Scientist: How can a helical minibinder cover a protein face where hydrophobic side chains lie among histidines and charged groups? That is the problem posed by this largely beta-sheet site on an archaeal S-adenosylmethionine decarboxylase proenzyme.

The target sequence is: MMVPRGHHIIGEVFADPEVLDDLEFIREVLLEATGIAGLNVLDVKFHKFEPVGVSGIILISESHVAIHTWPEDGYAAIDIFTCGDVEKCWEAYRHIISRMNVKHHIEMEIKRGLIEDEK

The 67-residue starting binder is: MSETERRFLRLRDRFRNGEVEPIDAMLQFSYLYAMANREGDLRLVEEIIAAIEDFAFAEYLRRRAAQ

A model of the two together, with the target as the first chain:
Amino acid sequence: MMVPRGHHIIGEVFADPEVLDDLEFIREVLLEATGIAGLNVLDVKFHKFEPVGVSGIILISESHVAIHTWPEDGYAAIDIFTCGDVEKCWEAYRHIISRMNVKHHIEMEIKRGLIEDEK
Amino acid sequence: MSETERRFLRLRDRFRNGEVEPIDAMLQFSYLYAMANREGDLRLVEEIIAAIEDFAFAEYLRRRAAQ
Repeated sequence: MMVPRGHHIIGEVFADPEVLDDLEFIREVLLEATGIAGLNVLDVKFHKFEPVGVSGIILISESHVAIHTWPEDGYAAIDIFTCGDVEKCWEAYRHIISRMNVKHHIEMEIKRGLIEDEK
Repeated sequence: MSETERRFLRLRDRFRNGEVEPIDAMLQFSYLYAMANREGDLRLVEEIIAAIEDFAFAEYLRRRAAQ
């Protein structure tokens, strides 16, 4: 049986510009999501752009949770990569979507580095 | 070559040379991925994703070795 070495969840979400430009709220939501999902946080970095926009990343043991927003378009890109438990990452993703009151979202999971499953 | 691709290649080189902290590099790679995606540059998207994945896997192995 072939299993992936990594899973990449890629989301494109649409939400209110005010939410997408609120760095403190976005930081709160992402940290909350990693905690609820039981992801082990190693480091955090967020950046506020002028005139609008937020970028943020949380490093976890198996990679990261990241978001980048374009409030002028009501759009955000979310990407979560893991070499570990992808279901925890989906749990975090779903929490983010819910808390940000996302109007419309499209996401996919990309499986990477397929290897033979050995004991 | 697009401005997004130029920024990606420079970041990748600087990171490989130890000139960028891992969290800063990962944040910027993720941002450039999002930019390339919005620009419709699918080849560049794949290259940036591959860089993210290579870095992520290397860090995972490093942390496991330290346990």

Colleague: The binder meets that face with its second and third helices. All structures here are computed, so every effect on binding is a prediction rather than a measurement.

Scientist: What does p.Leu27Val, in the second helix, do?

Colleague: Computed binding goes down sharply. Leucine lies against target Lys45, Ser55, Gly56 and Ile57, while valine reaches only Ile57. The shorter side chain probably leaves this patch of sheet poorly covered, and Leu27 stays.

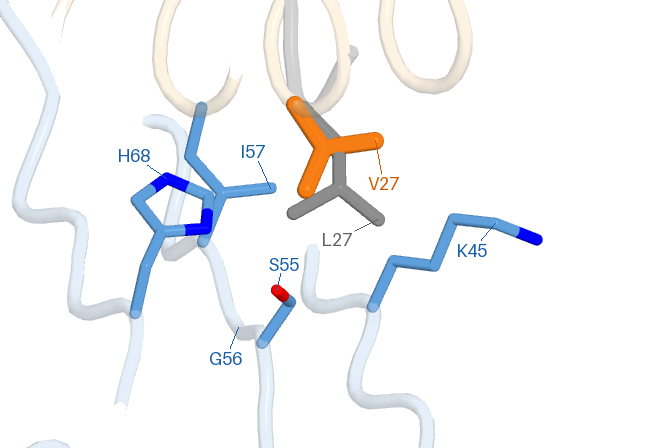
The p.Leu27Val change, with the old side chain gray, the new one orange, and target Lys45, Ser55, Gly56, Ile57 and His68 blue. The close-ups each come from a single predicted structure, whose polar contacts are dashed; the text counts only contacts that most of the models share.

Scientist: And p.Tyr31Phe, one turn along?

Colleague: It is predicted to be tolerated, without gain, so Tyr31 remains. Either ring rests on target His68 and Trp70. The hydrogen bond to His68 comes from the binder's backbone, which suggests that the hydroxyl adds little.

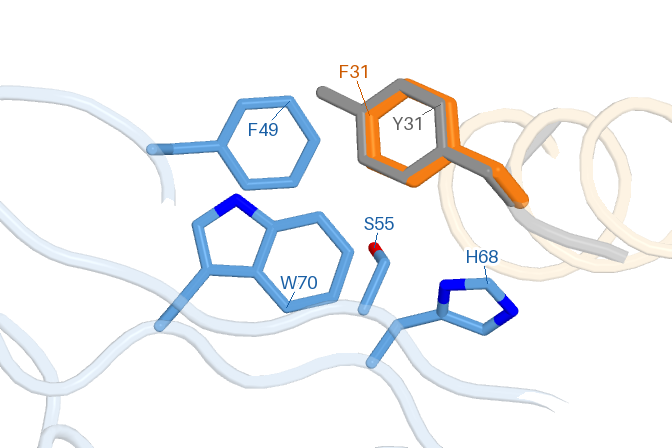
The p.Tyr31Phe change beside target Phe49, Ser55, His68 and Trp70.

Scientist: How does p.Ser30Asn fare next door?

Colleague: It is predicted to be very damaging and is dropped. Serine hydrogen-bonds to target His68 and Asp79. Asparagine keeps those bonds, adds one to His64 and touches Ala66, but binder Tyr31 loses contact with target Trp70. The larger amide may disturb how the helix sits, despite the extra bond.

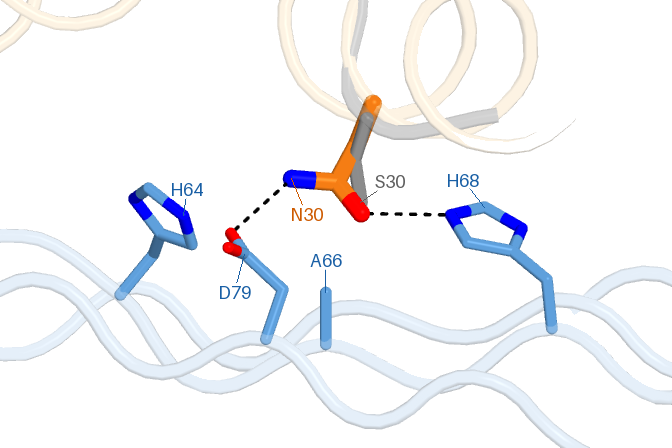
The p.Ser30Asn change among target His64, Ala66, His68 and Asp79.

Scientist: What about p.Glu53Lys, in the third helix?

Colleague: This candidate is inferior by the score and is set aside. Lysine still lies against target Phe81 and Arg112, but the salt bridge to Arg112 is gone. Placing a positive charge beside that arginine is probably unfavorable.

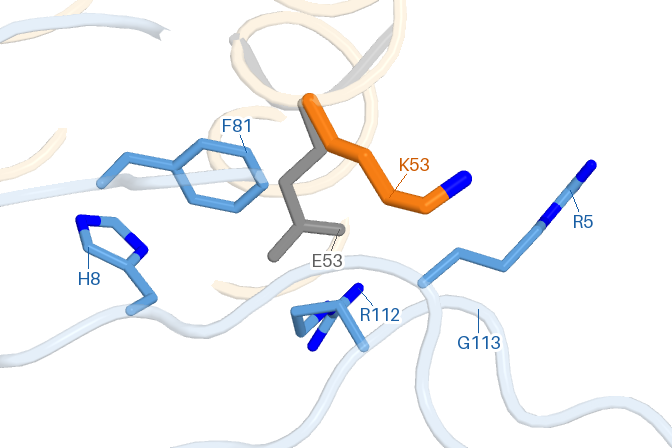
The p.Glu53Lys change near target Phe81 and Arg112.

Scientist: And p.Glu53Tyr at the same position?

Colleague: That is predicted to strengthen binding, and it becomes the current lead. Tyrosine also gives up the salt bridge while touching target Phe81 and Arg112, and binder Met26 loses contact with target Leu59. An aromatic ring can pair well with both a phenyl ring and an arginine, which may outweigh those losses.

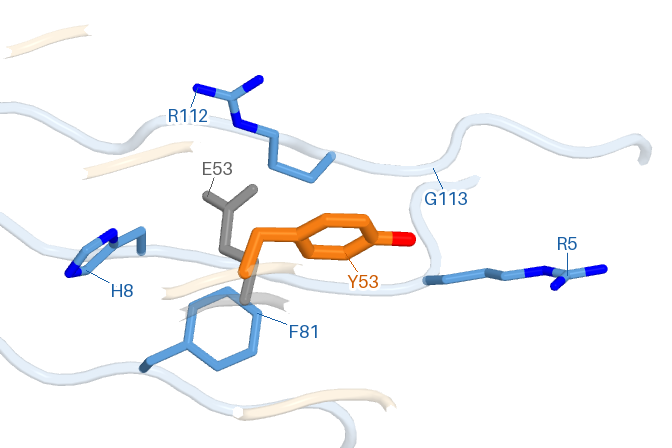
The p.Glu53Tyr change near target Phe81 and Arg112.

Scientist: From there, what does p.Tyr53Asp do?

Colleague: Computed binding is about level, so Tyr53 is kept. Aspartate touches the same target residues and restores the Arg112 salt bridge, while binder Met26 leaves target Ile57. Apparently either a ring or a short acid can suit this spot. The contacts do not explain why aspartate matches tyrosine when glutamate falls short.

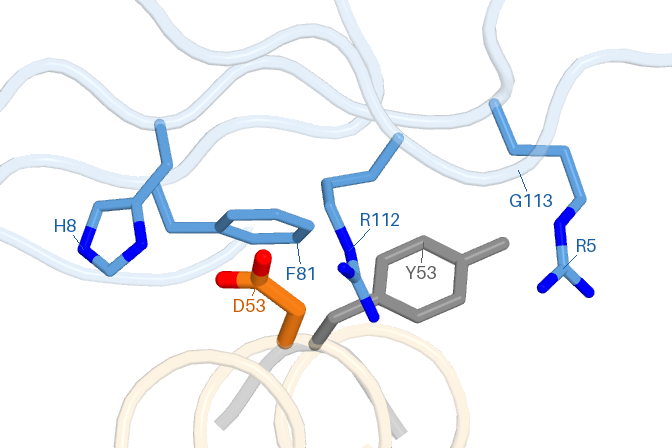
The p.Tyr53Asp change near target Phe81 and Arg112.

Scientist: Back in the second helix, what comes of p.Ala34Trp?

Colleague: It is predicted to weaken binding greatly, and Ala34 stays. Alanine sits against target Trp70. Tryptophan instead reaches Ile10, Glu12, His68 and Ala77 and hydrogen-bonds to Asp79, while binder Tyr53 gains a bond to target Arg5. However, binder Met26 loses target Ile57 and His64, and binder Tyr31 loses Trp70. The bulky ring seems to make room for itself at the expense of packing along the helix.

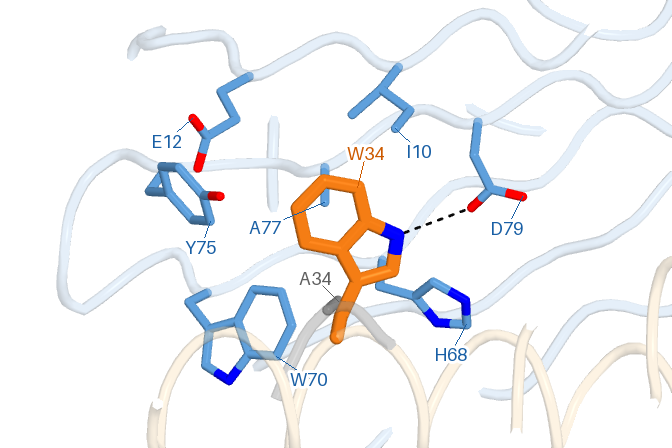
The p.Ala34Trp change among target Ile10, Glu12, His68, Trp70, Ala77 and Asp79.

Scientist: What is the outcome for p.Ser30Thr?

Colleague: Computed binding goes up, and Thr30 joins Tyr53 in the current lead. Threonine keeps the hydrogen bond to target His68, gives up the one to Asp79, and nestles against His64, Ala66 and Asp79. Binder Leu27 gains packing and a backbone hydrogen bond with His68, although binder Ile49 leaves target His8. The added methyl group plausibly fills a small space that accommodates asparagine poorly.

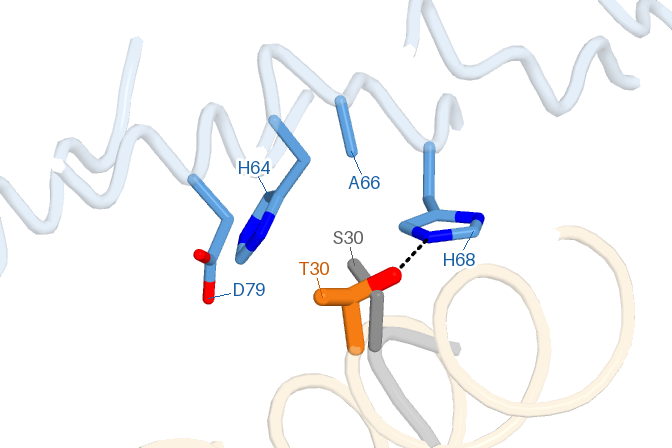
The p.Ser30Thr change among target His64, Ala66, His68 and Asp79.

Scientist: And p.Tyr60Gly, late in the third helix?

Colleague: It is predicted to be damaging and is not kept. Tyrosine touches target Glu62 and Cys83, whereas glycine only grazes Ser61. Binder Ile49 regains target His8, but binder Leu27 loses its backbone bond to target His68. Either lost packing or glycine's tendency to loosen helices could be responsible.

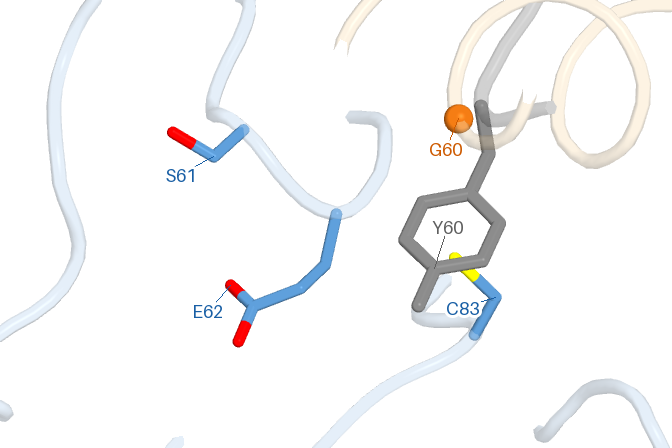
The p.Tyr60Gly change beside target Ser61, Glu62 and Cys83.

Scientist: How does p.Ile52Phe, in that same helix, compare?

Colleague: By the score it is inferior, so Ile52 remains. Isoleucine touches target His8, and phenylalanine adds His64 and Phe81. Binder Met26 regains target Leu59, but the binder's Leu27 loses its bond to His68, its Ile49 leaves target Ile10, and its Arg63 leaves target Leu42. Extra local bulk appears to compromise the wider fit.

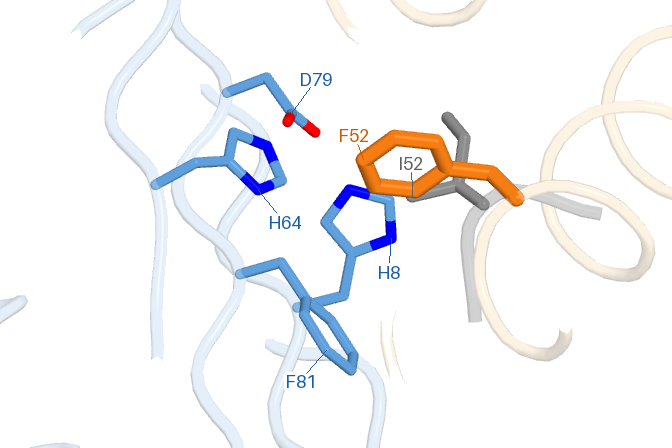
The p.Ile52Phe change among target His8, His64, Asp79 and Phe81.

Scientist: What happens with p.Met26Tyr, in the second helix?

Colleague: Computed binding goes down, and Met26 stays. Methionine lies against target Ile57 and His64. Tyrosine trades both for Leu59, while binder Ile49 picks up target His8. A flexible chain probably follows this surface better than a rigid ring does.

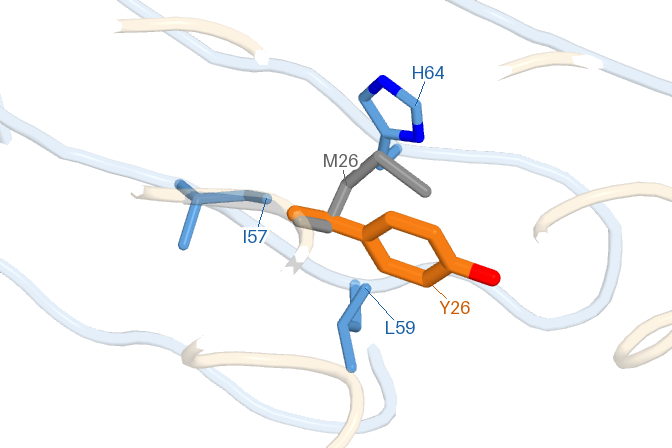
The p.Met26Tyr change beside target Ile57, Leu59 and His64.

Scientist: And p.Asp24Glu, earlier in that helix?

Colleague: It is predicted to be tolerated, but brings no advantage and is not adopted. Both acids form a salt bridge with target Lys45, whose flexible side chain can presumably accommodate either length.

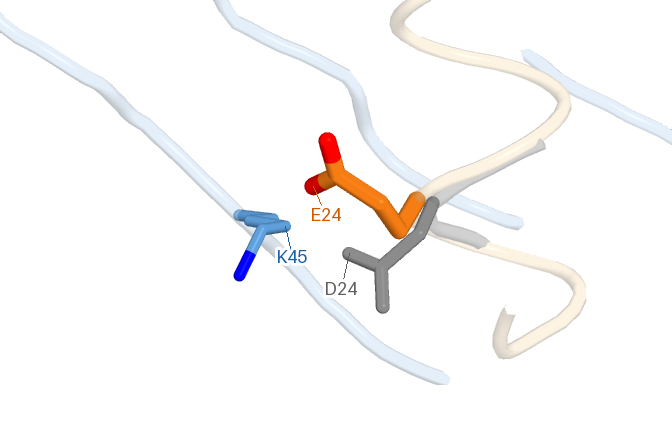
The p.Asp24Glu change beside target Lys45.

Scientist: What does p.Tyr33Met do, farther along the helix?

Colleague: Computed binding hardly moves, and Tyr33 is retained. Contact shifts from target Ile10 to His8 and Asp79, and binder Leu27 loses its backbone bond to target His68. The gains and losses may roughly cancel.

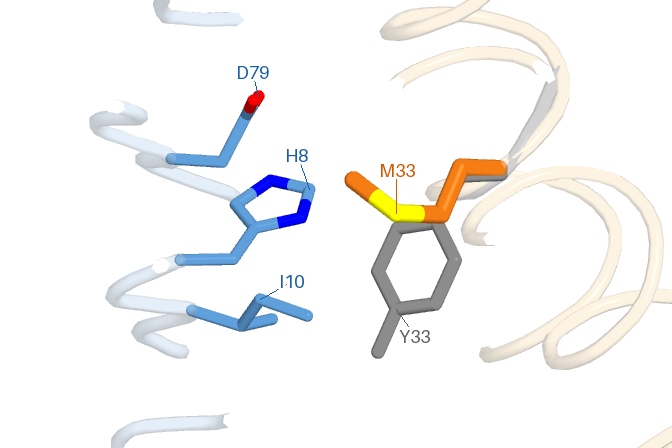
The p.Tyr33Met change near target His8, Ile10 and Asp79.

Scientist: How about p.Phe57Met, in the third helix?

Colleague: It is predicted to be advantageous, so the current lead now carries Thr30, Tyr53 and Met57. Both side chains rest on target Arg5 and Cys83. Methionine may settle there more easily, but the unchanged contacts do not explain the gain.

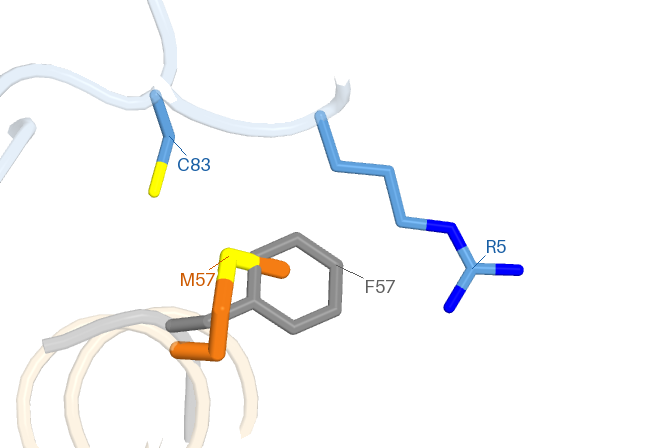
The p.Phe57Met change beside target Arg5 and Cys83.

Scientist: What follows from p.Asn37Ala, in the second helix?

Colleague: The change is predicted to weaken binding, so Asn37 stays. Asparagine hydrogen-bonds to target Glu12, whereas alanine makes no lasting contact, and binder Ile49 also loses target Ile10. That polar link is probably worth having.

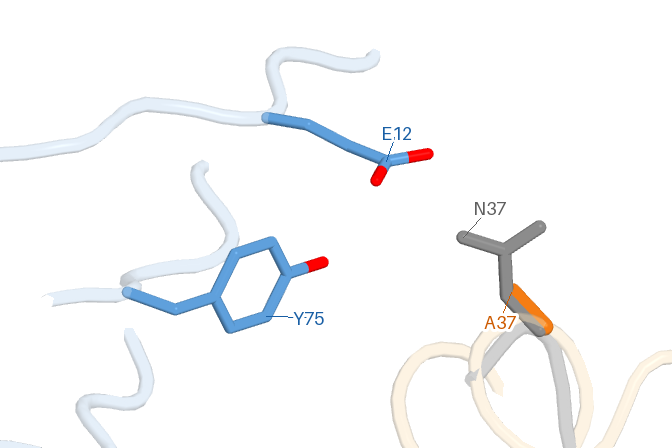
The p.Asn37Ala change near target Glu12 and Tyr75.

Scientist: And p.Thr30Asn on the current lead?

Colleague: Computed binding goes down steeply, and Thr30 is kept. Asparagine still touches target Ala66 and Asp79 but loses the His64 contact and the His68 hydrogen bond. It fares badly in place of both serine and threonine, with different bonding each time, so its size or shape is the likelier problem.

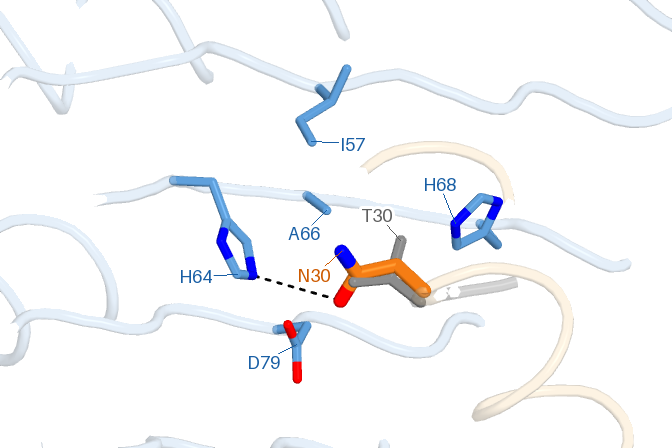
The p.Thr30Asn change among target His64, Ala66, His68 and Asp79.

Scientist: What does p.Tyr60Gly do now that the binder has Met57?

Colleague: Again it is inferior by the score and is dropped. Tyrosine's contact with target Cys83 gives way to a faint brush with Ser61. Binder Arg63 gains a hydrogen bond to the backbone of target Ile60, which apparently does not compensate.

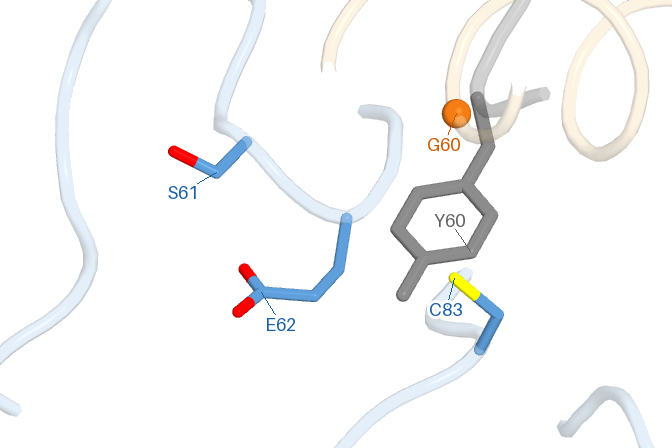
The p.Tyr60Gly change near target Ser61, Glu62 and Cys83.

Scientist: And p.Asp24Glu in this background?

Colleague: Predicted binding is essentially unchanged, leaving Asp24 in place. Glutamate keeps the salt bridge to target Lys45 and also lies against it. The charge seems to matter more than the length.

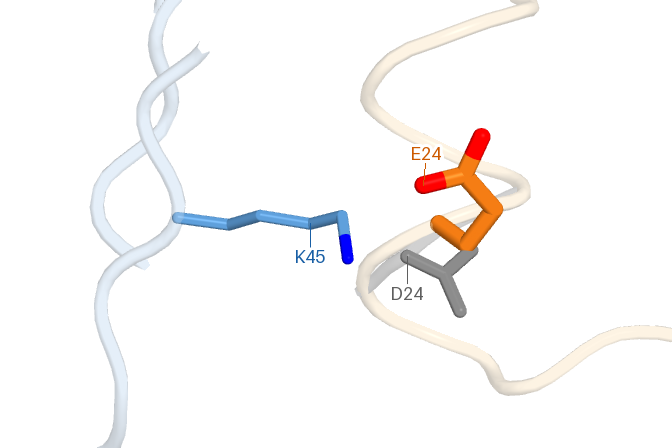
The p.Asp24Glu change next to target Lys45.

Scientist: How does p.Tyr60Ala fare?

Colleague: It is predicted to be tolerated, with no gain, so Tyr60 stays. Alanine only skims target Ser61 and Cys83, while binder Met57 reaches target Phe81 and binder Arg63 bonds to the backbone of target Ile60. Alanine and glycine both lack the ring, so glycine's penalty more plausibly comes from its poor support of the helix.

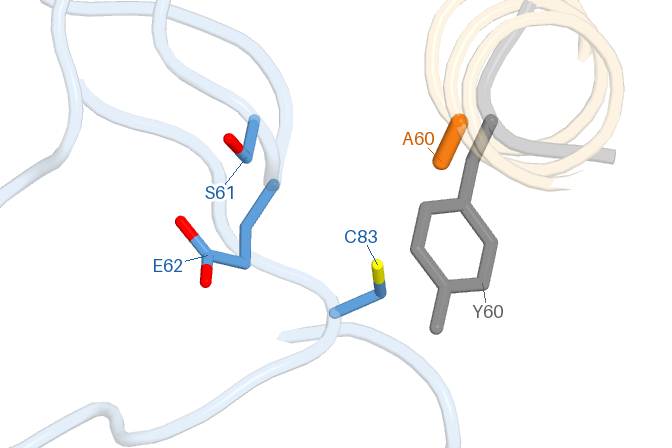
The p.Tyr60Ala change beside target Ser61, Glu62 and Cys83.

Scientist: Which candidate is best overall?

Colleague: The one carrying p.Ser30Thr + p.Glu53Tyr + p.Phe57Met. It is far superior to the start by the score, and its interface is modelled with confidence.

Its sequence is: MSETERRFLRLRDRFRNGEVEPIDAMLQFTYLYAMANREGDLRLVEEIIAAIYDFAMAEYLRRRAAQ

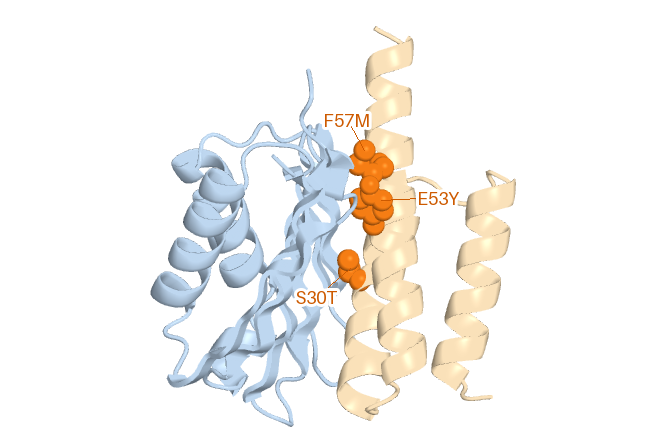
The final complex, with the target pale blue, the binder pale orange and the side chains that differ from the start as orange spheres.

Scientist: So what does this target want from a binder?

Colleague: The predictions favor a second helix fitted closely to the sheet. On the binder, that means leucine's reach at 27, flexible methionine at 26, compact threonine at 30 facing target His68, and small alanine at 34 against target Trp70. They also favor Asn37 for bonding to target Glu12. There is more latitude at binder positions 24, which takes either acid, 31, which takes tyrosine or phenylalanine, and 33, which takes tyrosine or methionine.

In the third helix, they favor tyrosine or aspartate at 53 beside target Phe81 and Arg112, methionine at 57, and tyrosine or alanine at 60. They disfavor lysine at 53, glycine at 60, asparagine at 30, trimming 27 or 37, and large rings at 26, 34 or 52. On this surface, a side chain's extra contacts can come with weaker predicted binding when packing elsewhere is lost.